Q: How does a small protein grip a surface where one exposed phenylalanine sits among acids and lysines, charged groups that water already solvates well? That is the problem posed by this site on a bacterial PPC domain-containing protein.

Target: MQYTQANIGRIFAVKFDAKEDIIFGLKDLIKKENVRSGVIQLIGALTNTDAVIGPKKKEYPPNPEWWNFNDAKEIIGLGIFAWEGDEPKIHLHAGFGNKKETKLGCIRTKAEVYLTVEGIVQELIDTNITRKLDERYNASLLSFD

Starting minibinder: NNVYVSIYNSLGPEQQARYFVYLARKFPKVAAELAKDPKYKDATEEQLGEVVYQMLKEGKIKQ

Predicted structure:
């Protein structure tokens, strides 16, 4: 296990309107406010979403299992972001559920708001948290160097 | 420093097209006013979003 200390910086209360994309909205906020690392907590509903629901097999690097839905699903989302160089890298997982099915996955590209999504973005300050590409896994992982 | 230009330039072509749609939805009053212009009467949401993007790039929309 590796760890580093941080302090709580700014807290942003966020509300996404219907049809907005949550990844683009979060990137807008992170870049506009220059938030270098933080925690994202979301509740609401999504439609028209692509997610990775784990690897196809237990192997390195993982081969992602893509999944999508175009109905409406409730979500609870948790994310951790930091910057890899000049680009914010968001690692956001969510549970997605309705009467038809429930999945857990990683939101990476497309995630459209159904009705509303709301939550908080909590800045982490006084810290050395970044993301670095780890070529063994082909993933941008947390780094404390 | 223009956040919309920065995000747009970080995206591949498919994601850039979706970002235009997102911008049209983020600035719905601007997109609605554009849609009233005969020049844009047949414009898709993506095409309206591209115009919104150019307006943001040129500083023509309050942020």
């Amino acid at each position: 296990m590796q760890y580093t200390q941080a302090n709580i910086g700014r807290i942003f209360a966020v509300k996404f309107d219907a049809k907005e994309d949550i990844i683009f909205g979060l990137k807008d906020l992170i870049k506009k406010e220059n938030v270098r690392s933080g925690v994202i907590q979301l509740i609401g509903a999504l439609t028209n979403t692509d997610a990775v629901i784990g690897p196809k097999k237990k192997e390195y690097p993982p081969n992602p299992e893509w999944w999508n839905f175009n109905d409406a699903k409730e979500i609870i989302g948790l994310g951790i972001f930091a910057w890899e160089g000049d680009e914010p890298k968001i690692h956001l997982h969510a549970g997605f559920g309705n009467k038809k099915e429930t999945k857990l996955g990683c939101i990476r590209t497309k995630a459209e708001v159904y009705l509303t999504v709301e939550g908080i973005v909590q800045e982490l300050i006084d810290t050395n948290i970044t993301r670095k590409l780890d070529e063994r896994y082909n993933a941008s992982l947390l780094s404390f160097d | 420093n223009n956040v919309y230009v920065s995000i747009y330039n970080s995206l591949g072509p498919e994601q850039q097209a979706r970002y235009f749609v997102y911008l049209a939805r983020k600035f719905p009053k601007v997109a609605a006013e554009l849609a009233k212009d005969p020049k844009y009467k047949d414009a898709t949401e993506e095409q309206l979003g591209e115009v919104v993007y150019q307006m943001l790039k040129e500083g023509k929309i309050k942020q």

A: The starting design lays its first helix against target K27, D28, K31 and K32, and its second across target F24 and the acids nearby. Both the structures and the changes in binding come from computer prediction, not from the lab. Each variant is made from, and compared with, the best design so far, called the reference.

Q: Binder Y22, in the second helix, touches target E20, D21, F24, G25 and D28, hydrogen bonding to D28. What does Y22H do?

A: It is predicted to be beneficial and becomes the reference. H22 keeps the F24 contact and the D28 hydrogen bond, while binder K26 gains a salt bridge to D28. A compact, polar ring may suit this acidic patch better.

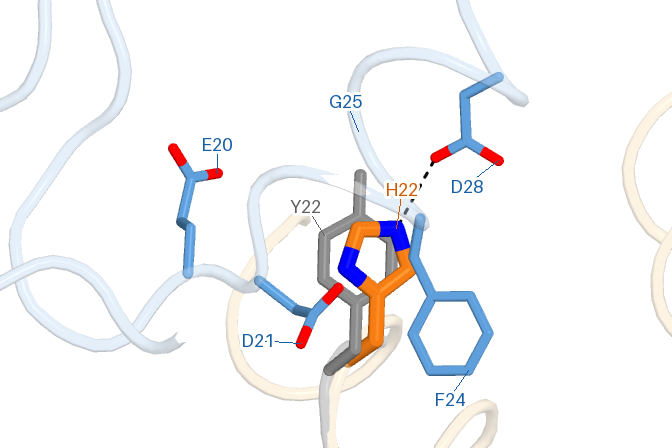
Y22H, with the old side chain in gray, the new one in orange, and target E20, D21, F24, G25 and D28 in blue. In every panel, a dashed line is a polar contact in that particular model; a bond that most other predictions lack is treated as absent in the text.

Q: V3, in the first helix, rests against target K31 and K32. R25, in the second, touches target K19, hydrogen bonds to its backbone and pairs with E112. What about V3H with R25H?

A: This variant is predicted to bind more tightly, and both substitutions carry forward. H3 adds contact with target D28, H25 lies against K19 and E20 without arginine's polar links, and binder H22 now reaches E20 and D21, hydrogen bonding to the D21 backbone. Broader contact may help, but neither substitution can be credited alone.

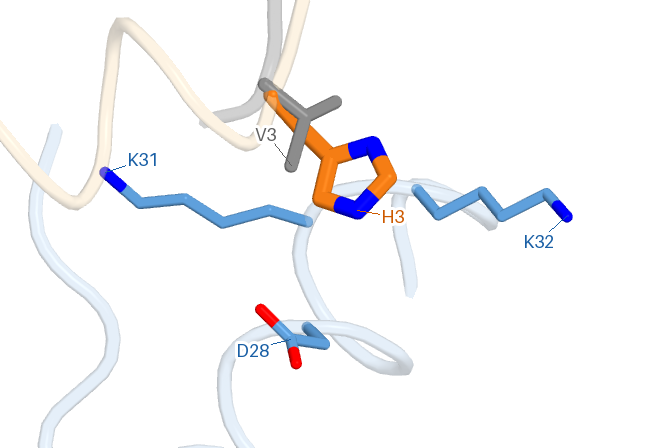
V3H with target D28, K31 and K32.

Q: Suppose H3V and H22Y replace the histidines lying against target D28, K31 and K32 and against E20, D21 and F24, respectively?

A: The pair is predicted to be deleterious, so the histidines stay. V3 loses target D28, Y22 touches more residues but lacks the D21 backbone bond, and binder E45 loses a salt bridge to target K19. Those particular interactions may matter more than tyrosine's wider coverage.

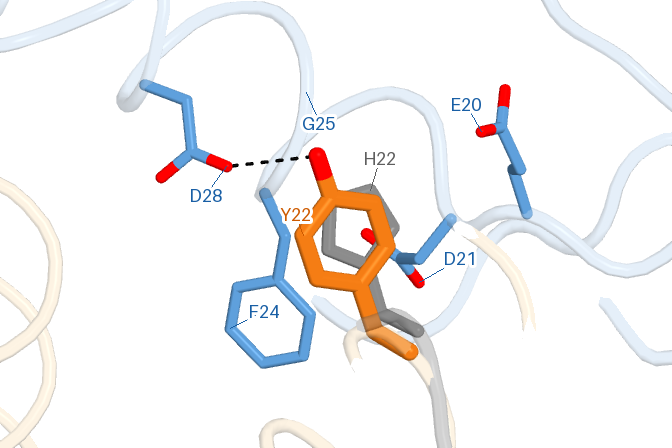
H22Y with target E20, D21, F24, G25 and D28.

Q: Y4, in the first helix, grazes target D28. R18, in the second, forms a salt bridge with target D21, touches F24 and K110, and hydrogen bonds to the T109 backbone. How does Y4W with R18S fare?

A: Predicted binding is far weaker, and the reference stands. W4 settles against D28, but S18 keeps only F24, and binder K26 and E45 lose their salt bridges. Losing arginine's network is a plausible cause, though this variant cannot separate the two substitutions.

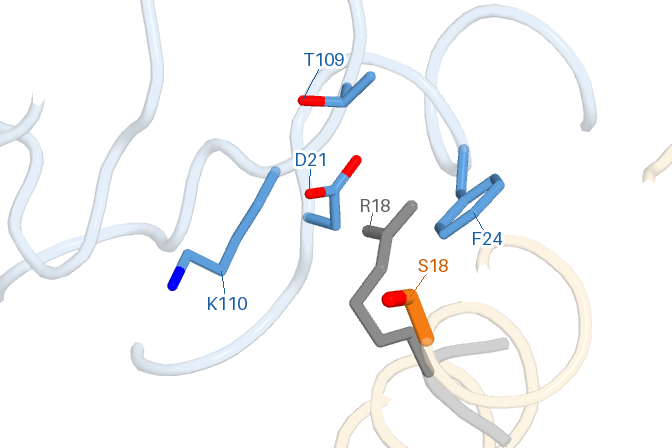
R18S with target D21, F24, T109 and K110.

Q: What if R18I replaces that same arginine, while H3Q replaces the ring beside target D28, K31 and K32?

A: Together they are predicted to be strongly deleterious. No reliable bound arrangement emerges, so the new contacts are unknown. Isoleucine cannot supply arginine's polar interactions, which may contribute.

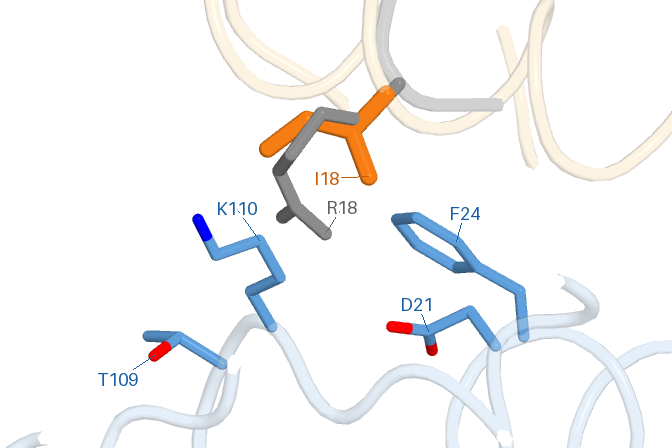
R18I with target D21, F24, T109 and K110.

Q: And Y4W alone, where tyrosine only brushes target D28?

A: It is predicted to be neutral and is not kept. Tryptophan makes fuller contact with D28, while binder K26 loses its salt bridge there. This points to R18S as the main liability in the earlier pair.

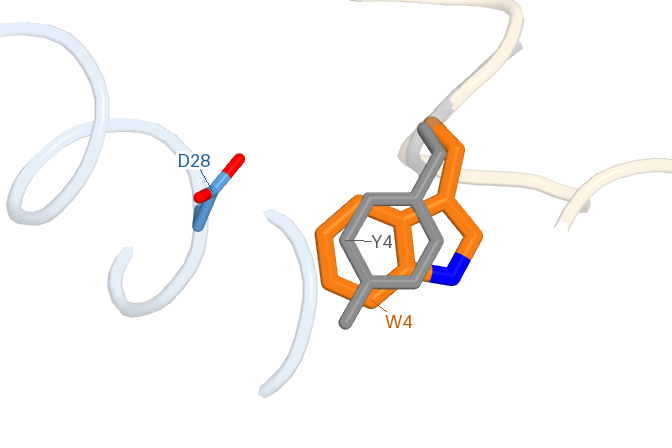
Y4W with target D28.

Q: R18 and H22 both touch target F24 and make polar links to D21. What happens with R18F and H22F?

A: The variant is predicted to bind much more weakly, and its placement on the target is uncertain. Phenyl rings might pack with F24, but they offer neither charge nor hydrogen bond donors, which the neighboring acids probably favor.

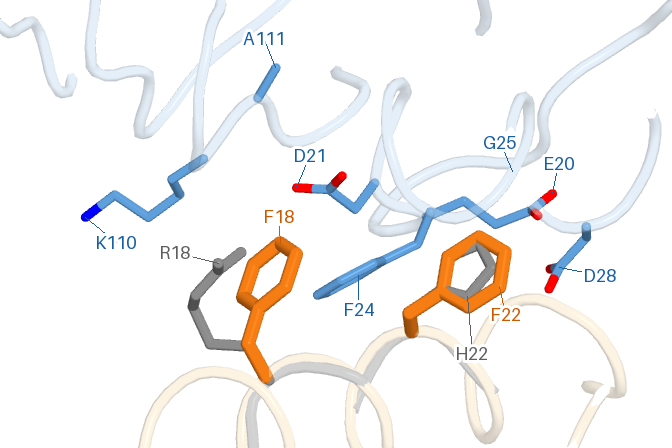
H22F and R18F, laid onto the earlier design's pose, with target E20, D21, F24, G25, D28, K110 and A111.

Q: I7, in the first helix, sits against target K27, D28 and K31. Y19, in the second, touches target F24 and hydrogen bonds to D28. What about I7L with Y19E?

A: The predicted effect is strongly deleterious, with no trustworthy geometry to inspect. Glutamate would put a negative charge near target D28, so repulsion is a reasonable suspicion, but the two substitutions are not separated here.

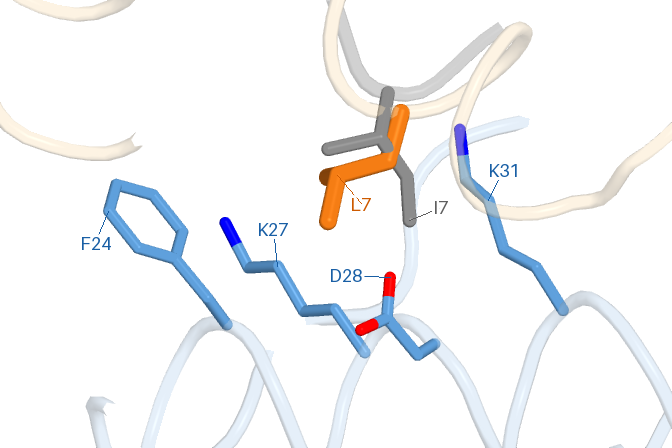
I7L, laid onto the earlier design's pose, with target F24, K27, D28 and K31.

Q: How do R18L and H22K fare, replacing the two residues that share target D21 and F24?

A: Much weaker binding is predicted, without a dependable picture of the complex. A positive charge at binder position 22 apparently cannot make up for losing both arginine and histidine.

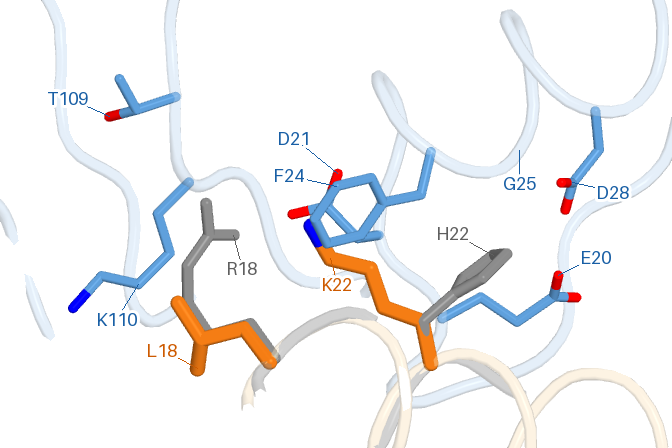
H22K and R18L, laid onto the earlier design's pose, with target E20, D21, F24, G25, D28, T109 and K110.

Q: What about R18K alone, at the position touching target D21, F24, T109 and K110?

A: It is predicted to be deleterious, so arginine stays. Lysine retains only the F24 contact. Charge alone seems insufficient: arginine's flat guanidinium group can donate hydrogen bonds in several directions, probably letting it reach D21 and the T109 backbone together.

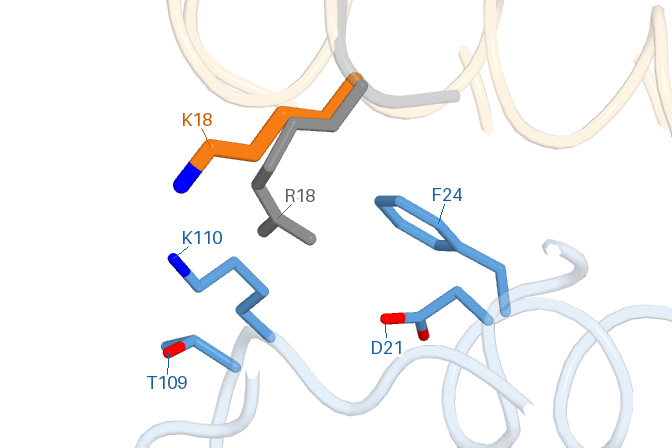
R18K with target D21, F24, T109 and K110.

Q: I7 contacts target K27, D28 and K31, while Q63, at the binder's C-terminus, scarcely reaches target K32. What do I7L and Q63S do?

A: They are predicted to be beneficial, and both enter the reference. Each new residue keeps its predecessor's partners. Around target D28, binder Y4 and Y19 gain packing, while H22 loses its hydrogen bond and K26 its salt bridge. Leucine's different branching may let the helices settle differently, though Q63S could contribute. The result also implicates Y19E in the earlier I7L variant.

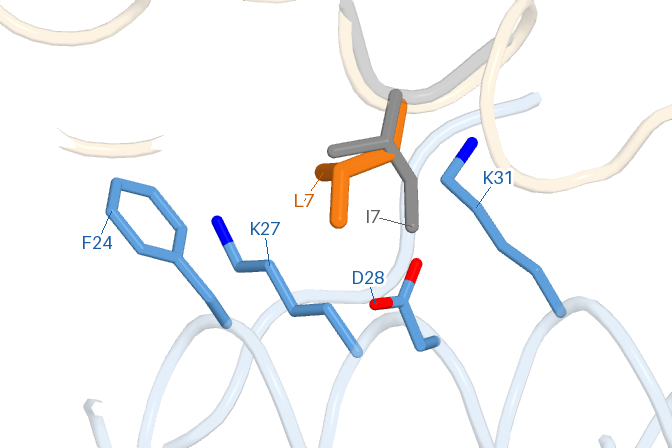
I7L with target F24, K27, D28 and K31.

Q: L7 now touches target K27, D28 and K31, and H22 touches E20, D21 and F24. What follows from L7I with H22Y?

A: The variant is predicted to bind more weakly and is set aside. I7 keeps the same partners, Y22 trades the D21 backbone bond for one to D28, and binder Y19 loses its packing against D28. An extra hydrogen bond to D28 seems not to offset those losses.

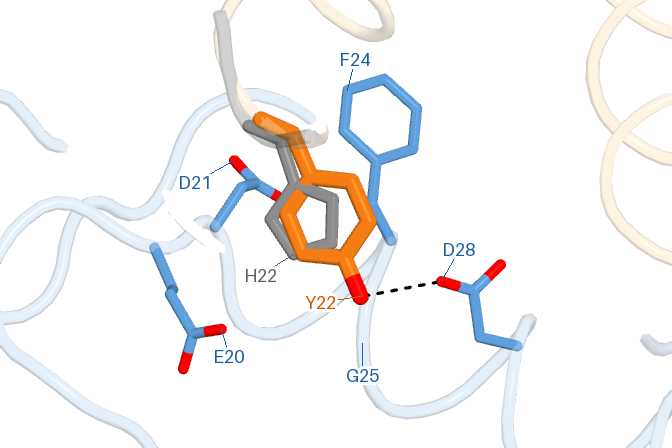
H22Y with target E20, D21, F24, G25 and D28.

Q: Binder Y19 lies against target F24 and D28 and hydrogen bonds to the latter. What does Y19Q do?

A: It is predicted to be strongly deleterious, leaving the binder without a well-defined position. Glutamine can form hydrogen bonds, so the missing feature may be tyrosine's ring or its reach.

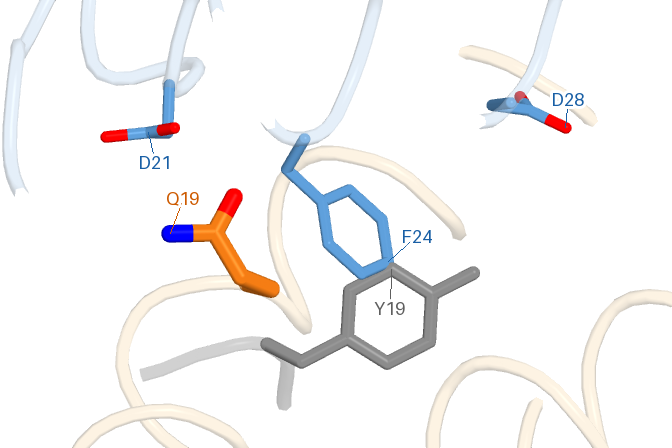
Y19Q with target D21, F24 and D28.

Q: And Y19R, at that same contact with target F24 and D28?

A: Far weaker binding is predicted here too, and no contacts can be assigned reliably. Although arginine complements the charge of D28, this spot appears to need tyrosine's combination of ring and hydroxyl.

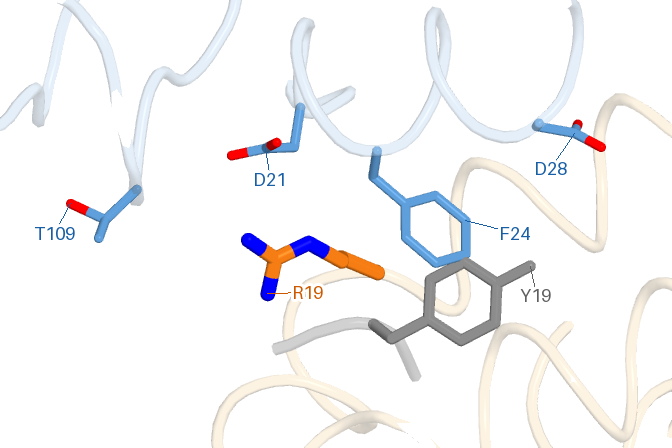
Y19R with target D21, F24, D28 and T109.

Q: What does R18A do, where arginine spans target D21, F24, T109 and K110?

A: It is predicted to be deleterious. Alanine, like lysine, keeps only F24, supporting the inference that arginine's value lies in its additional partners.

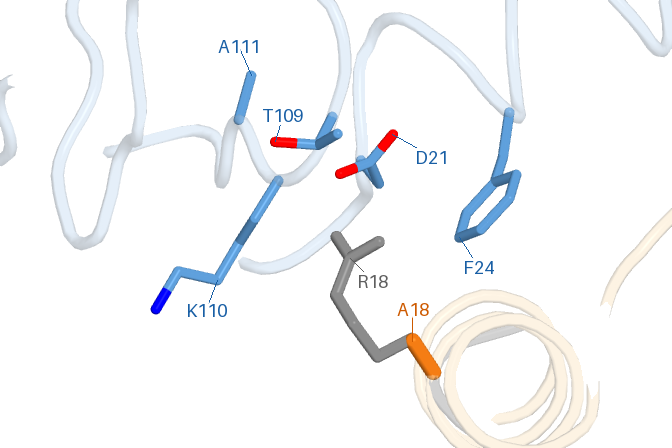
R18A with target D21, F24, T109, K110 and A111.

Q: H3 touches target D28, K31 and K32, and H25 rests on target K19. How does H3L with H25F fare?

A: The variant is predicted to bind much more weakly. F25 keeps K19, but L3 loses K31. Binder Y4 and Y19 lose their packing against target D28, although H22 regains its hydrogen bond there. Purely hydrophobic side chains may suit one or both of these charged surroundings poorly.

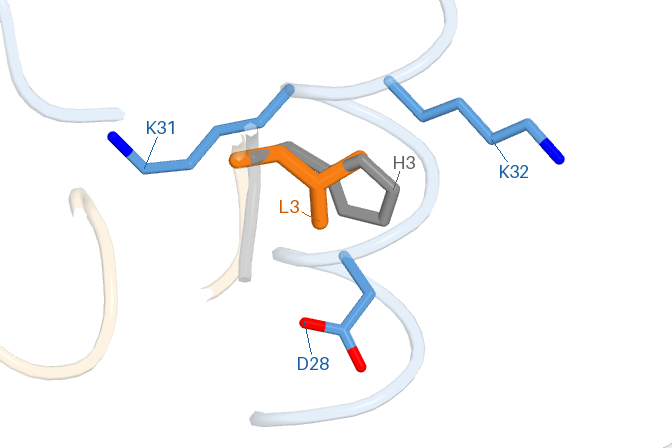
H3L with target D28, K31 and K32.

Q: Binder K26, in the second helix, now only skims target E20. What about K26R?

A: The substitution is predicted to be beneficial and joins the reference. R26 makes fuller contact with E20, though no salt bridge appears. Its longer, broader side chain probably reaches this acidic edge more easily.

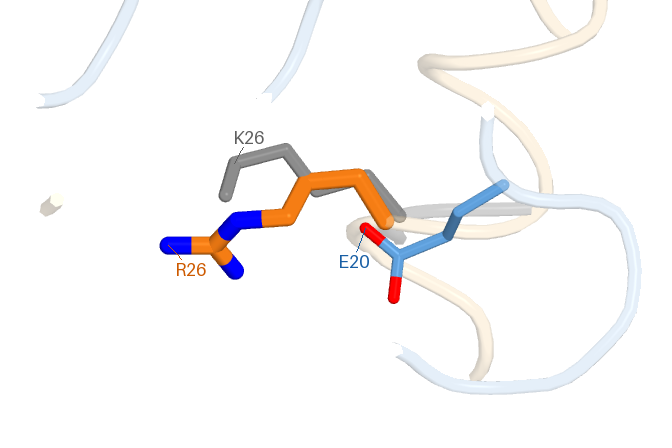
K26R with target E20.

Q: With H3 against target D28, K31 and K32, and H25 against K19 and E20, what do H3I and H25R do?

A: They are predicted to be strongly deleterious and are not kept. I3 has the same partners, and R25 regains the K19 backbone bond and the E112 salt bridge. Binder H22 bonds to target D28 again but loses E20 and the D21 backbone bond, while Y19 loses its D28 packing. Gains at the edge may come at the center's expense, though either substitution could be responsible.

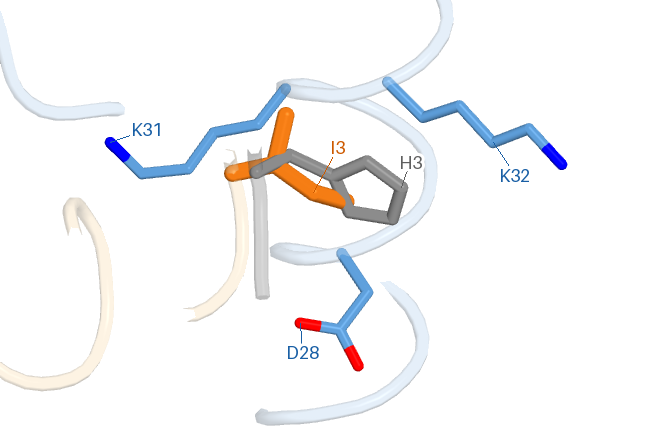
H3I with target D28, K31 and K32.

Q: Which design is best overall?

A: The one carrying V3H, I7L, Y22H, R25H, K26R and Q63S. It is predicted to bind far more tightly than the starting design, with a confidently modelled interface.

Final sequence: NNHYVSLYNSLGPEQQARYFVHLAHRFPKVAAELAKDPKYKDATEEQLGEVVYQMLKEGKIKS

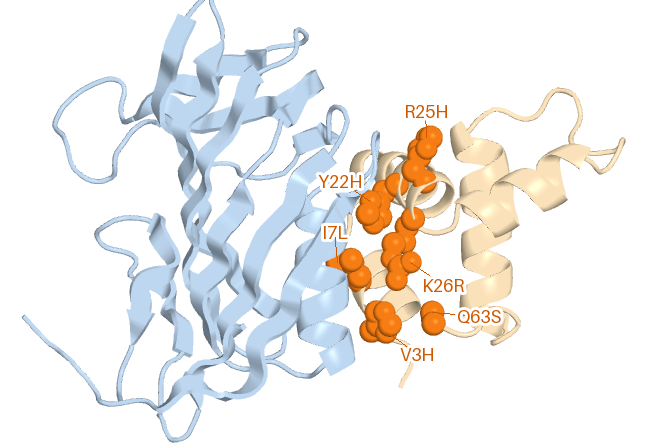
The whole final complex, with the target in pale blue, the binder in pale orange and the side chains that differ from the start as orange spheres.

Q: What does this target want from a binder?

A: The predictions favor surrounding target F24 with side chains that both pack and engage the neighboring acids: arginine at binder position 18 for D21, tyrosine at 19 for D28, and histidine at 22 for the D21 backbone. Binder L7 and L11 add hydrophobic cover over F24. At the edges, the predictions favor arginine at 26 beside target E20 and histidines at 3 and 25, although the evidence for positions 3, 7 and 25 comes only from paired substitutions. Position 4 accepts tyrosine or tryptophan.

They argue against replacing binder Y19, exchanging R18 even for lysine, returning to tyrosine at 22, or making both edge histidines hydrophobic. At this site, shape and hydrogen bond geometry appear to count for more than simply matching charges.